# Fitting a minibinder to a 4'-phosphopantetheinyl transferase

How does a small helical protein grip a surface that is partly oily and partly polar? This site on a 4'-phosphopantetheinyl transferase from Actinoplanes mixes aromatic and aliphatic side chains with hydrogen-bonding groups, across helices and loops. Covering the oily parts is generally favorable, but polar groups stripped of water need new partners.

Target sequence: MRVLPDDQPWVFDLISPDDAVRAAARRRNQAVIAGASEALRRYNKVWTRPDFVPLAHAFVRETERTLKGLVSAFCSAEDPQVRARYAPYAVLYLQWEERYPAELTESWMWSIWTAKEVVLRNLHRQGVPPELGPEIADLIVAALHRPYRCKDWRYASLLHQVAPVERIVTIDDDRARFALHVVRNPAVNVTRATYPRWLAAQPAR

Starting binder, 83 residues: MSQSQLDKERVKFFLFSIRMFSKDRKEVEKRIKKLVDFLEKNPSSDKEILKILKKLLKIAEKHGDKKSAKKVKKILKKAAKSN

A model of the two together, with the target as the first chain:
Amino acid sequence: MRVLPDDQPWVFDLISPDDAVRAAARRRNQAVIAGASEALRRYNKVWTRPDFVPLAHAFVRETERTLKGLVSAFCSAEDPQVRARYAPYAVLYLQWEERYPAELTESWMWSIWTAKEVVLRNLHRQGVPPELGPEIADLIVAALHRPYRCKDWRYASLLHQVAPVERIVTIDDDRARFALHVVRNPAVNVTRATYPRWLAAQPAR
Amino acid sequence: MSQSQLDKERVKFFLFSIRMFSKDRKEVEKRIKKLVDFLEKNPSSDKEILKILKKLLKIAEKHGDKKSAKKVKKILKKAAKSN
């Protein structure tokens, strides 16, 4: 049985509105990633040798202290209770990308857009835990108030689970009108092509 | 721990490293090649290793590494023929 990562509540300070608290969390985040990277480097040197196991365990332990490791626990979970335990870290990644995209740095162990896609796809496929519905609603609405960012189309795939209709109707934008279309038409399957196809079918303005 | 169990753990941890540190495309391709080369030299029909090979195939295809994907398919085909 796989040992589950310990909770890392300090990572939520990565989105703190307090600049000093957020900066300290960013420094800690960089240190934790550097520790995992060093553990990987040591493991790489020995991975084919008979004595690799202690360094492999150290590497996994260090990686599980990172936000990436916690998000990965969410993405790989088969047990709904395990999935619910780590879902807040997946939502945190989305909140971080939304609120402080410039601070979401190249020190992140995944590509920024790959991680966003994987999180959103797993939330769609596995379901948004009900207690995180309000946070997902806020993210959907926030994304509609700003210019399109890569992989934002996947937020629309969550609208059959989380539909902040009263907030979306107030937004004068084609993507908000598309979001309402998705909400009102349960049979609509949202893919990367669904919005462009829908938009092309709208009457000229 | 037996050599077979040790190889299973080795492959599991190395695959984990590929998935967790996938930002550097060139490094990922290099690591995929290393794992494929190891599995070619150390053939196994263990269910967990075959599962890892299927995951590795998806990773290689996602990265456009046709060479590694072809090798993984060949390894899986050989394992299917062996009892």

Every structure and every change in binding here is computed, and none is measured. Each mutant carries one replacement in the binder and is compared with the parent, the best design so far.

## Helix 1 and the binder's periphery

Binder F16, in helix 1, rests against target F59, V60 and T63. Is the F16->A mutant predicted to bind more tightly than the parent?

Result: No, predicted binding is weaker. Alanine makes no steady contact, probably because a methyl group cannot reach the patch that the ring covers.

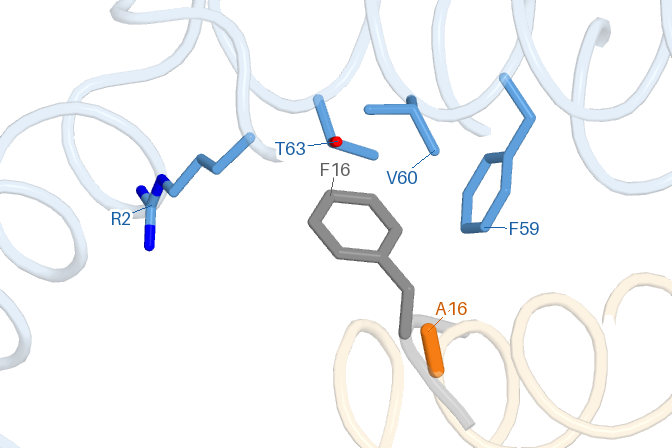
F16->A beside target F59, V60 and T63, with the old side chain gray, the new one orange and target residues blue. Throughout, dashed lines are the polar contacts of just the one model drawn; the text goes by what most predictions agree on, which may be fewer bonds.

Binder A80, in helix 4, has no lasting contact with the target. Is binding preserved, improved or reduced after A80->E?

Result: Preserved, by prediction, and the parent stays. Glutamate also lies clear of the target. A hydrogen bond from binder R31 to target N44 disappears at no evident cost.

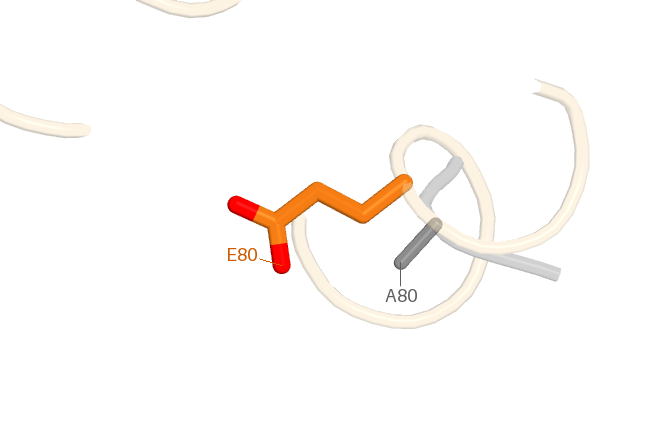
A80->E, with the old binder laid onto the new pose and no target residue near enough to draw.

Binder R10, in helix 1, lies against target W47, T48 and F52 and hydrogen-bonds to the backbone of W47 and R49. Would R10->D be worth keeping?

Result: No, predicted binding declines sharply, and no reliable pose emerges. Aspartate is short and negative, so it presumably cannot replace arginine as a donor to backbone carbonyls.

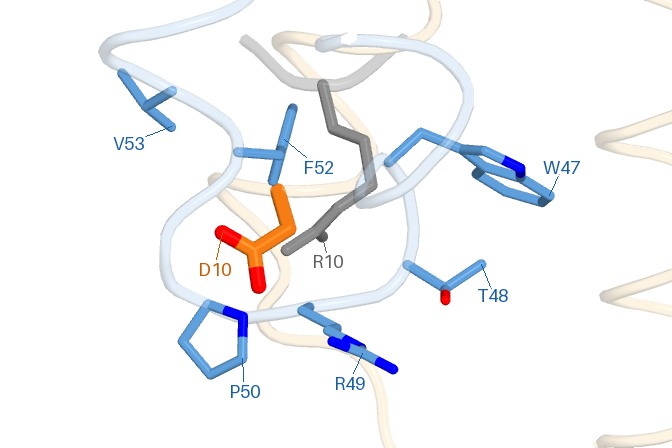
R10->D with target W47, T48, R49 and F52.

Assume R10->M instead, placing a long, uncharged chain where arginine meets that target loop. Is binding predicted to drop?

Result: Yes, it is predicted to drop steeply. This mutant cannot be placed with confidence either, suggesting that length alone is insufficient.

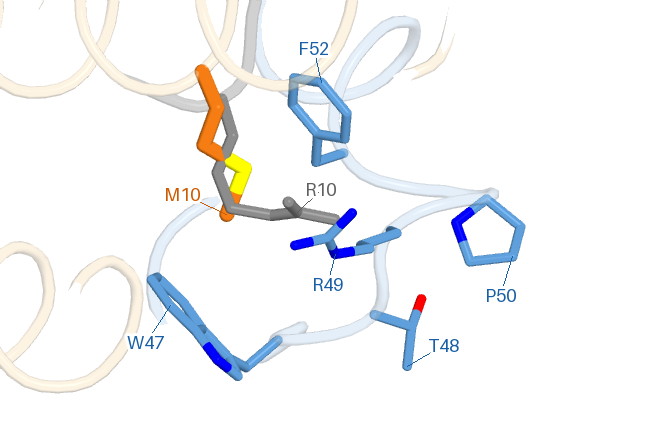
R10->M with target W47, T48, R49 and F52.

Return to binder F16, over target F59, V60 and T63. Can you tell me whether the F16->Y mutant binds more tightly or more loosely?

Result: More tightly, by prediction, and it becomes the parent. Tyrosine touches the same residues, so the contacts do not explain the gain. Taken with the alanine mutant, it suggests that this patch suits a ring and has room for a hydroxyl.

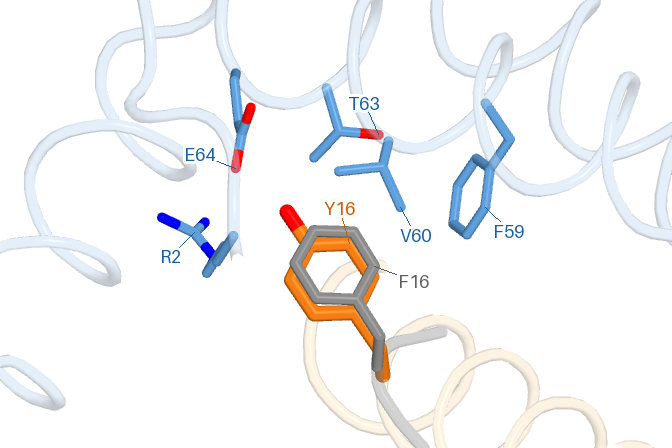
F16->Y with target F59, V60, T63 and E64.

Next along helix 1, binder S17 touches target F59. Any binding penalty from S17->D?

Result: Yes, a predicted penalty. Aspartate meets target L40 and F59, and although contacts form elsewhere, binder F14 loses its hold on target Y43 and W47. Placing a charge against oily side chains is probably costly.

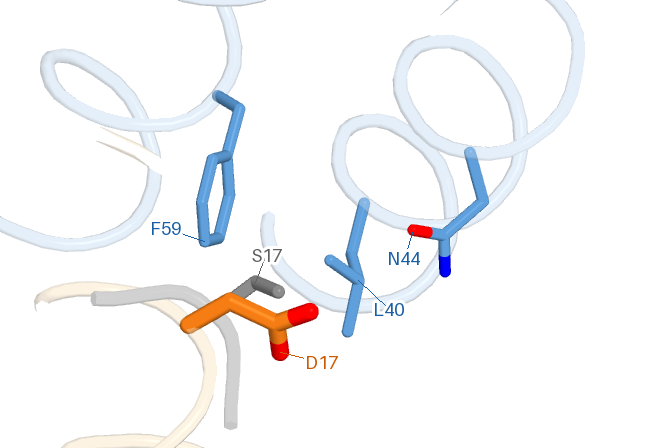
S17->D with target L40, N44 and F59.

Binder R10 still bonds to the backbone of target W47 and R49. Does the R10->V mutant bind more tightly than the parent?

Result: No, computed binding is far weaker, with no trustworthy pose. The likely reason is that valine has neither arginine's reach nor its side-chain donors.

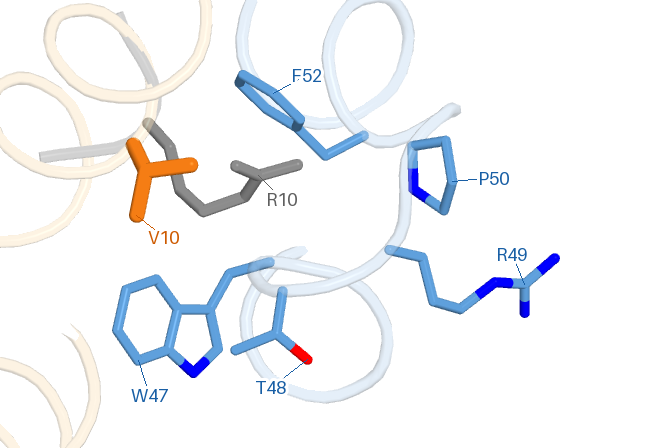
R10->V laid onto the earlier design's pose, with target W47, T48, R49 and F52.

## The face of helix 2

Binder F38, in helix 2, leans on target W47. Is binding preserved, improved or reduced after F38->L?

Result: Greatly reduced, by prediction. Leucine still touches W47, so a lost partner is not the explanation. A broad aromatic face may fit the target's indole better than a branched chain does.

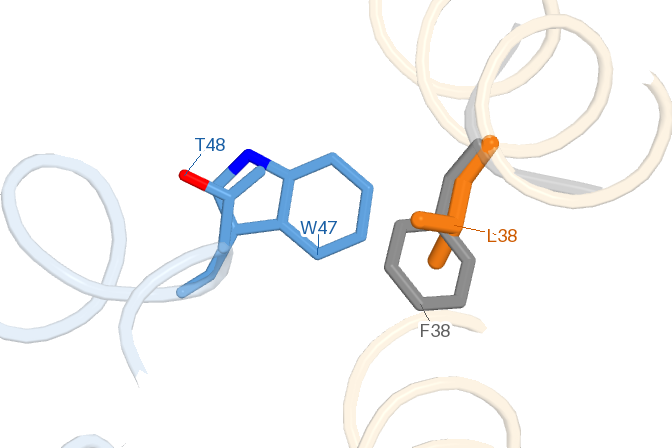
F38->L with target W47 and T48.

One turn away, binder L35 also meets target W47. Would L35->I be worth adopting?

Result: No, modelled binding declines. Isoleucine keeps that contact, but binder F14 loses its backbone hydrogen bond to target Y43. Branching closer to the backbone may shift how the helices sit.

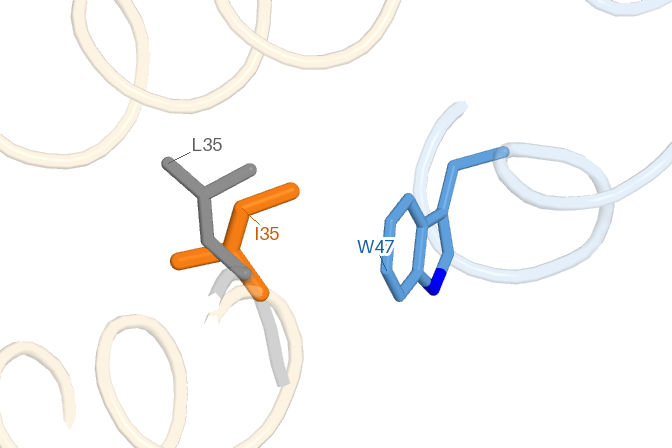
L35->I with target W47.

In this parent, binder R31 of helix 2 lies against target L40. Suppose we introduce R31->I. Is binding predicted to drop?

Result: Yes, the predicted drop is large. Isoleucine finds no steady partner, binder L35 leaves target W47, and binder F14 loses its bond to target Y43. A short, branched chain probably cannot span the gap.

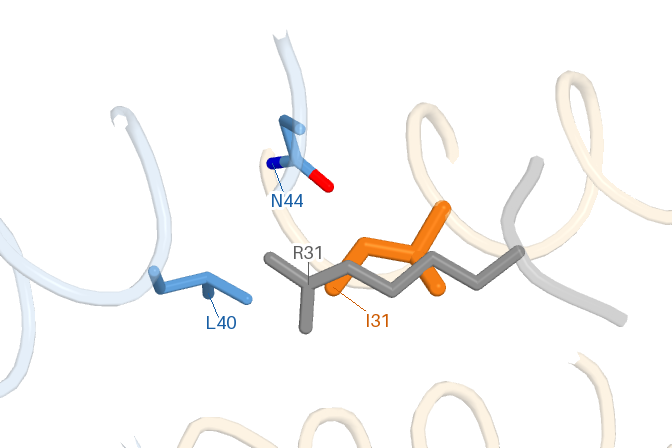
R31->I with target L40 and N44.

Take the same arginine beside target L40. Would you expect the R31->M mutant to bind more tightly or more loosely than the parent?

Result: More loosely, by prediction. Methionine only grazes target L40 and N44. Its penalty is smaller than isoleucine's, suggesting that reach helps and that arginine's polar tip adds something more.

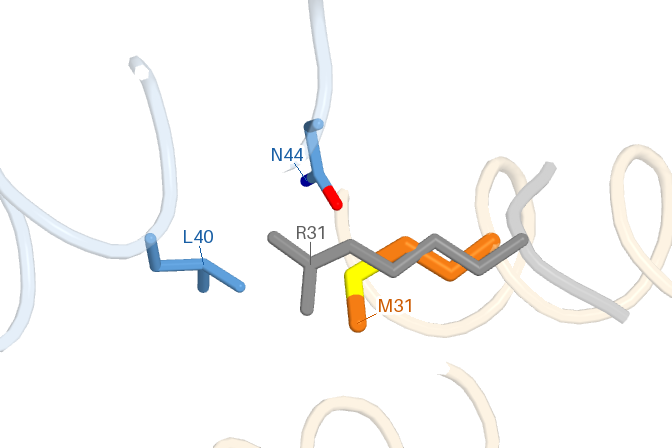
R31->M with target L40 and N44.

## Around the target's W47 loop and its flanking helices

Binder E9, in helix 1, just brushes target F52. Any penalty from E9->Q?

Result: None predicted, and no bonus either, so E9 stays. Glutamine and binder F13 both settle against target F52, a reminder that added contact need not improve predicted binding.

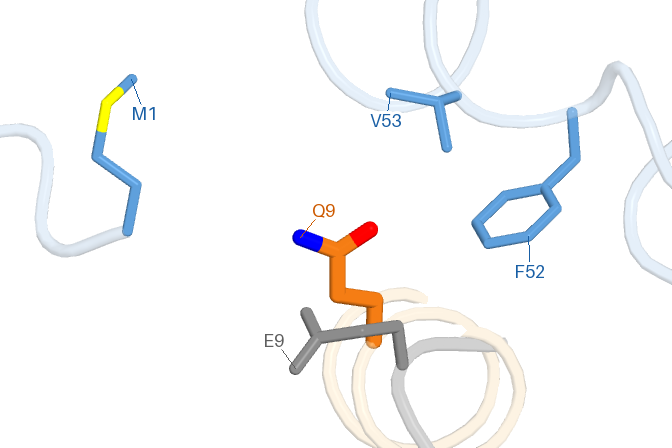
E9->Q with target M1, F52 and V53.

Consider binder F38 again, against target W47. Does the F38->W mutant bind more tightly than the parent?

Result: Yes, predicted binding is tighter, and W38 joins Y16 in the parent. Tryptophan covers target T48 as well as W47, and binder R10 gains a hydrogen bond to the T48 backbone. That bond also appears in mutants predicted to be weaker, so the broader ring is the likelier cause, consistent with the order leucine, phenylalanine, tryptophan.

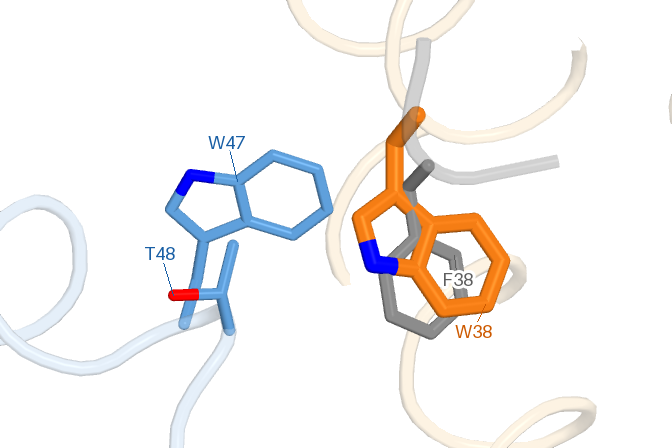
F38->W with target W47 and T48.

Binder F14, in helix 1, nestles against target Y43 and W47, with a backbone hydrogen bond to Y43. Does F14->I preserve, improve or reduce binding?

Result: Predicted binding is reduced. Isoleucine touches both rings, but the backbone bond goes, as does the parent's bond between binder R31 and target N44. A flat ring may seat the helix better among these aromatics.

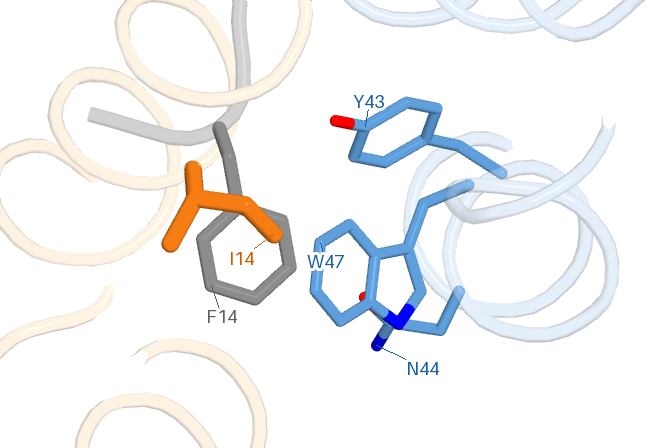
F14->I with target Y43, N44 and W47.

Its neighbor, binder F13, contacts target Y43, A56, H57 and V60. If we made F13->T, would it be worth keeping?

Result: Yes, predicted binding improves, and this mutant becomes the parent. Threonine meets target Y43, A56 and F59. Binder E9 now hydrogen-bonds to target H57, and binder R10 gains a backbone bond to target Y43. The smaller side chain may let helix 1 settle so that these bonds can form.

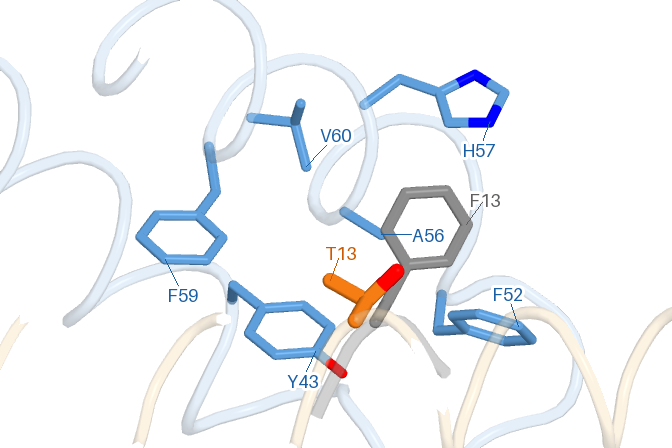
F13->T with target Y43, A56, H57, F59 and V60.

Binder R10 now bonds to target Y43 and the backbone of W47, T48 and R49, while lying along W47, T48 and F52. Assume R10->L. Is binding predicted to drop?

Result: Yes, it is predicted to fall sharply, and arginine stays. Leucine keeps the packing and the Y43 bond but loses the bonds to the target's loop backbone. With aspartate, methionine and valine, this points to the guanidinium group as the feature that matters.

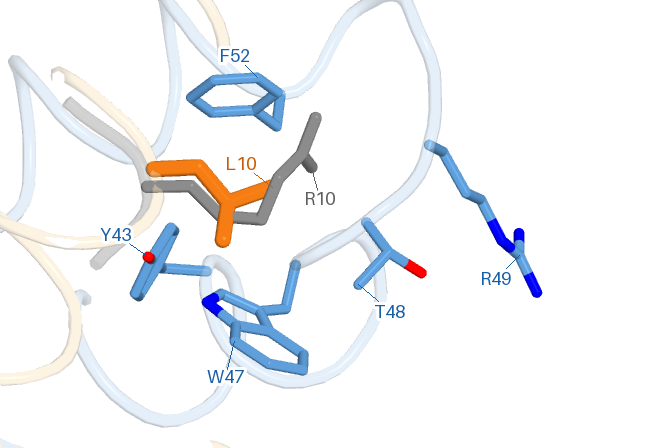
R10->L with target Y43, W47, T48, R49 and F52.

## The whole interface

The best design combines F16->Y, F38->W and F13->T. It is predicted to bind far better than the start, with a confidently modelled interface.

Final sequence: MSQSQLDKERVKTFLYSIRMFSKDRKEVEKRIKKLVDWLEKNPSSDKEILKILKKLLKIAEKHGDKKSAKKVKKILKKAAKSN

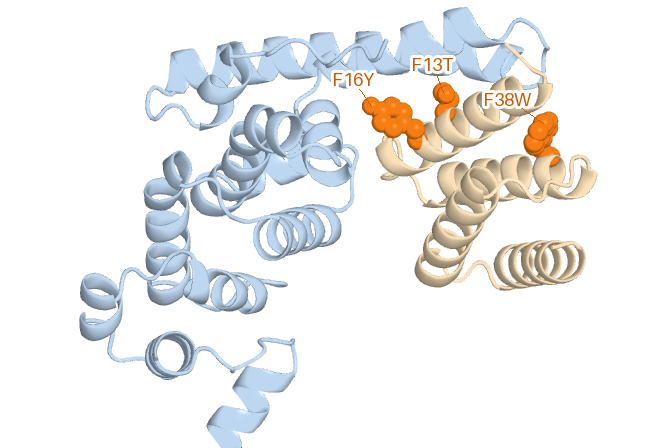
The final complex, with the target pale blue, the binder pale orange and side chains that differ from the start as orange spheres.

So what does this target want? At its W47 loop, the predictions favor arginine at binder position 10 to bond with the backbone, and a broad aromatic at 38, with tryptophan the best tried. Binder F14 and L35 complete the packing around target W47. Along the target's helices, they favor tyrosine at binder position 16, the smaller threonine over phenylalanine at 13, and a long, polar arginine at 31. Binder positions 9 and 80 tolerate the replacements tried, although E9 gains its hydrogen bond only afterward.

The predictions argue against giving up either arginine, removing the ring at binder position 14, 16 or 38, putting isoleucine at 14, 31 or 35, or pressing a carboxylate from position 17 against the target's oily L40 and F59.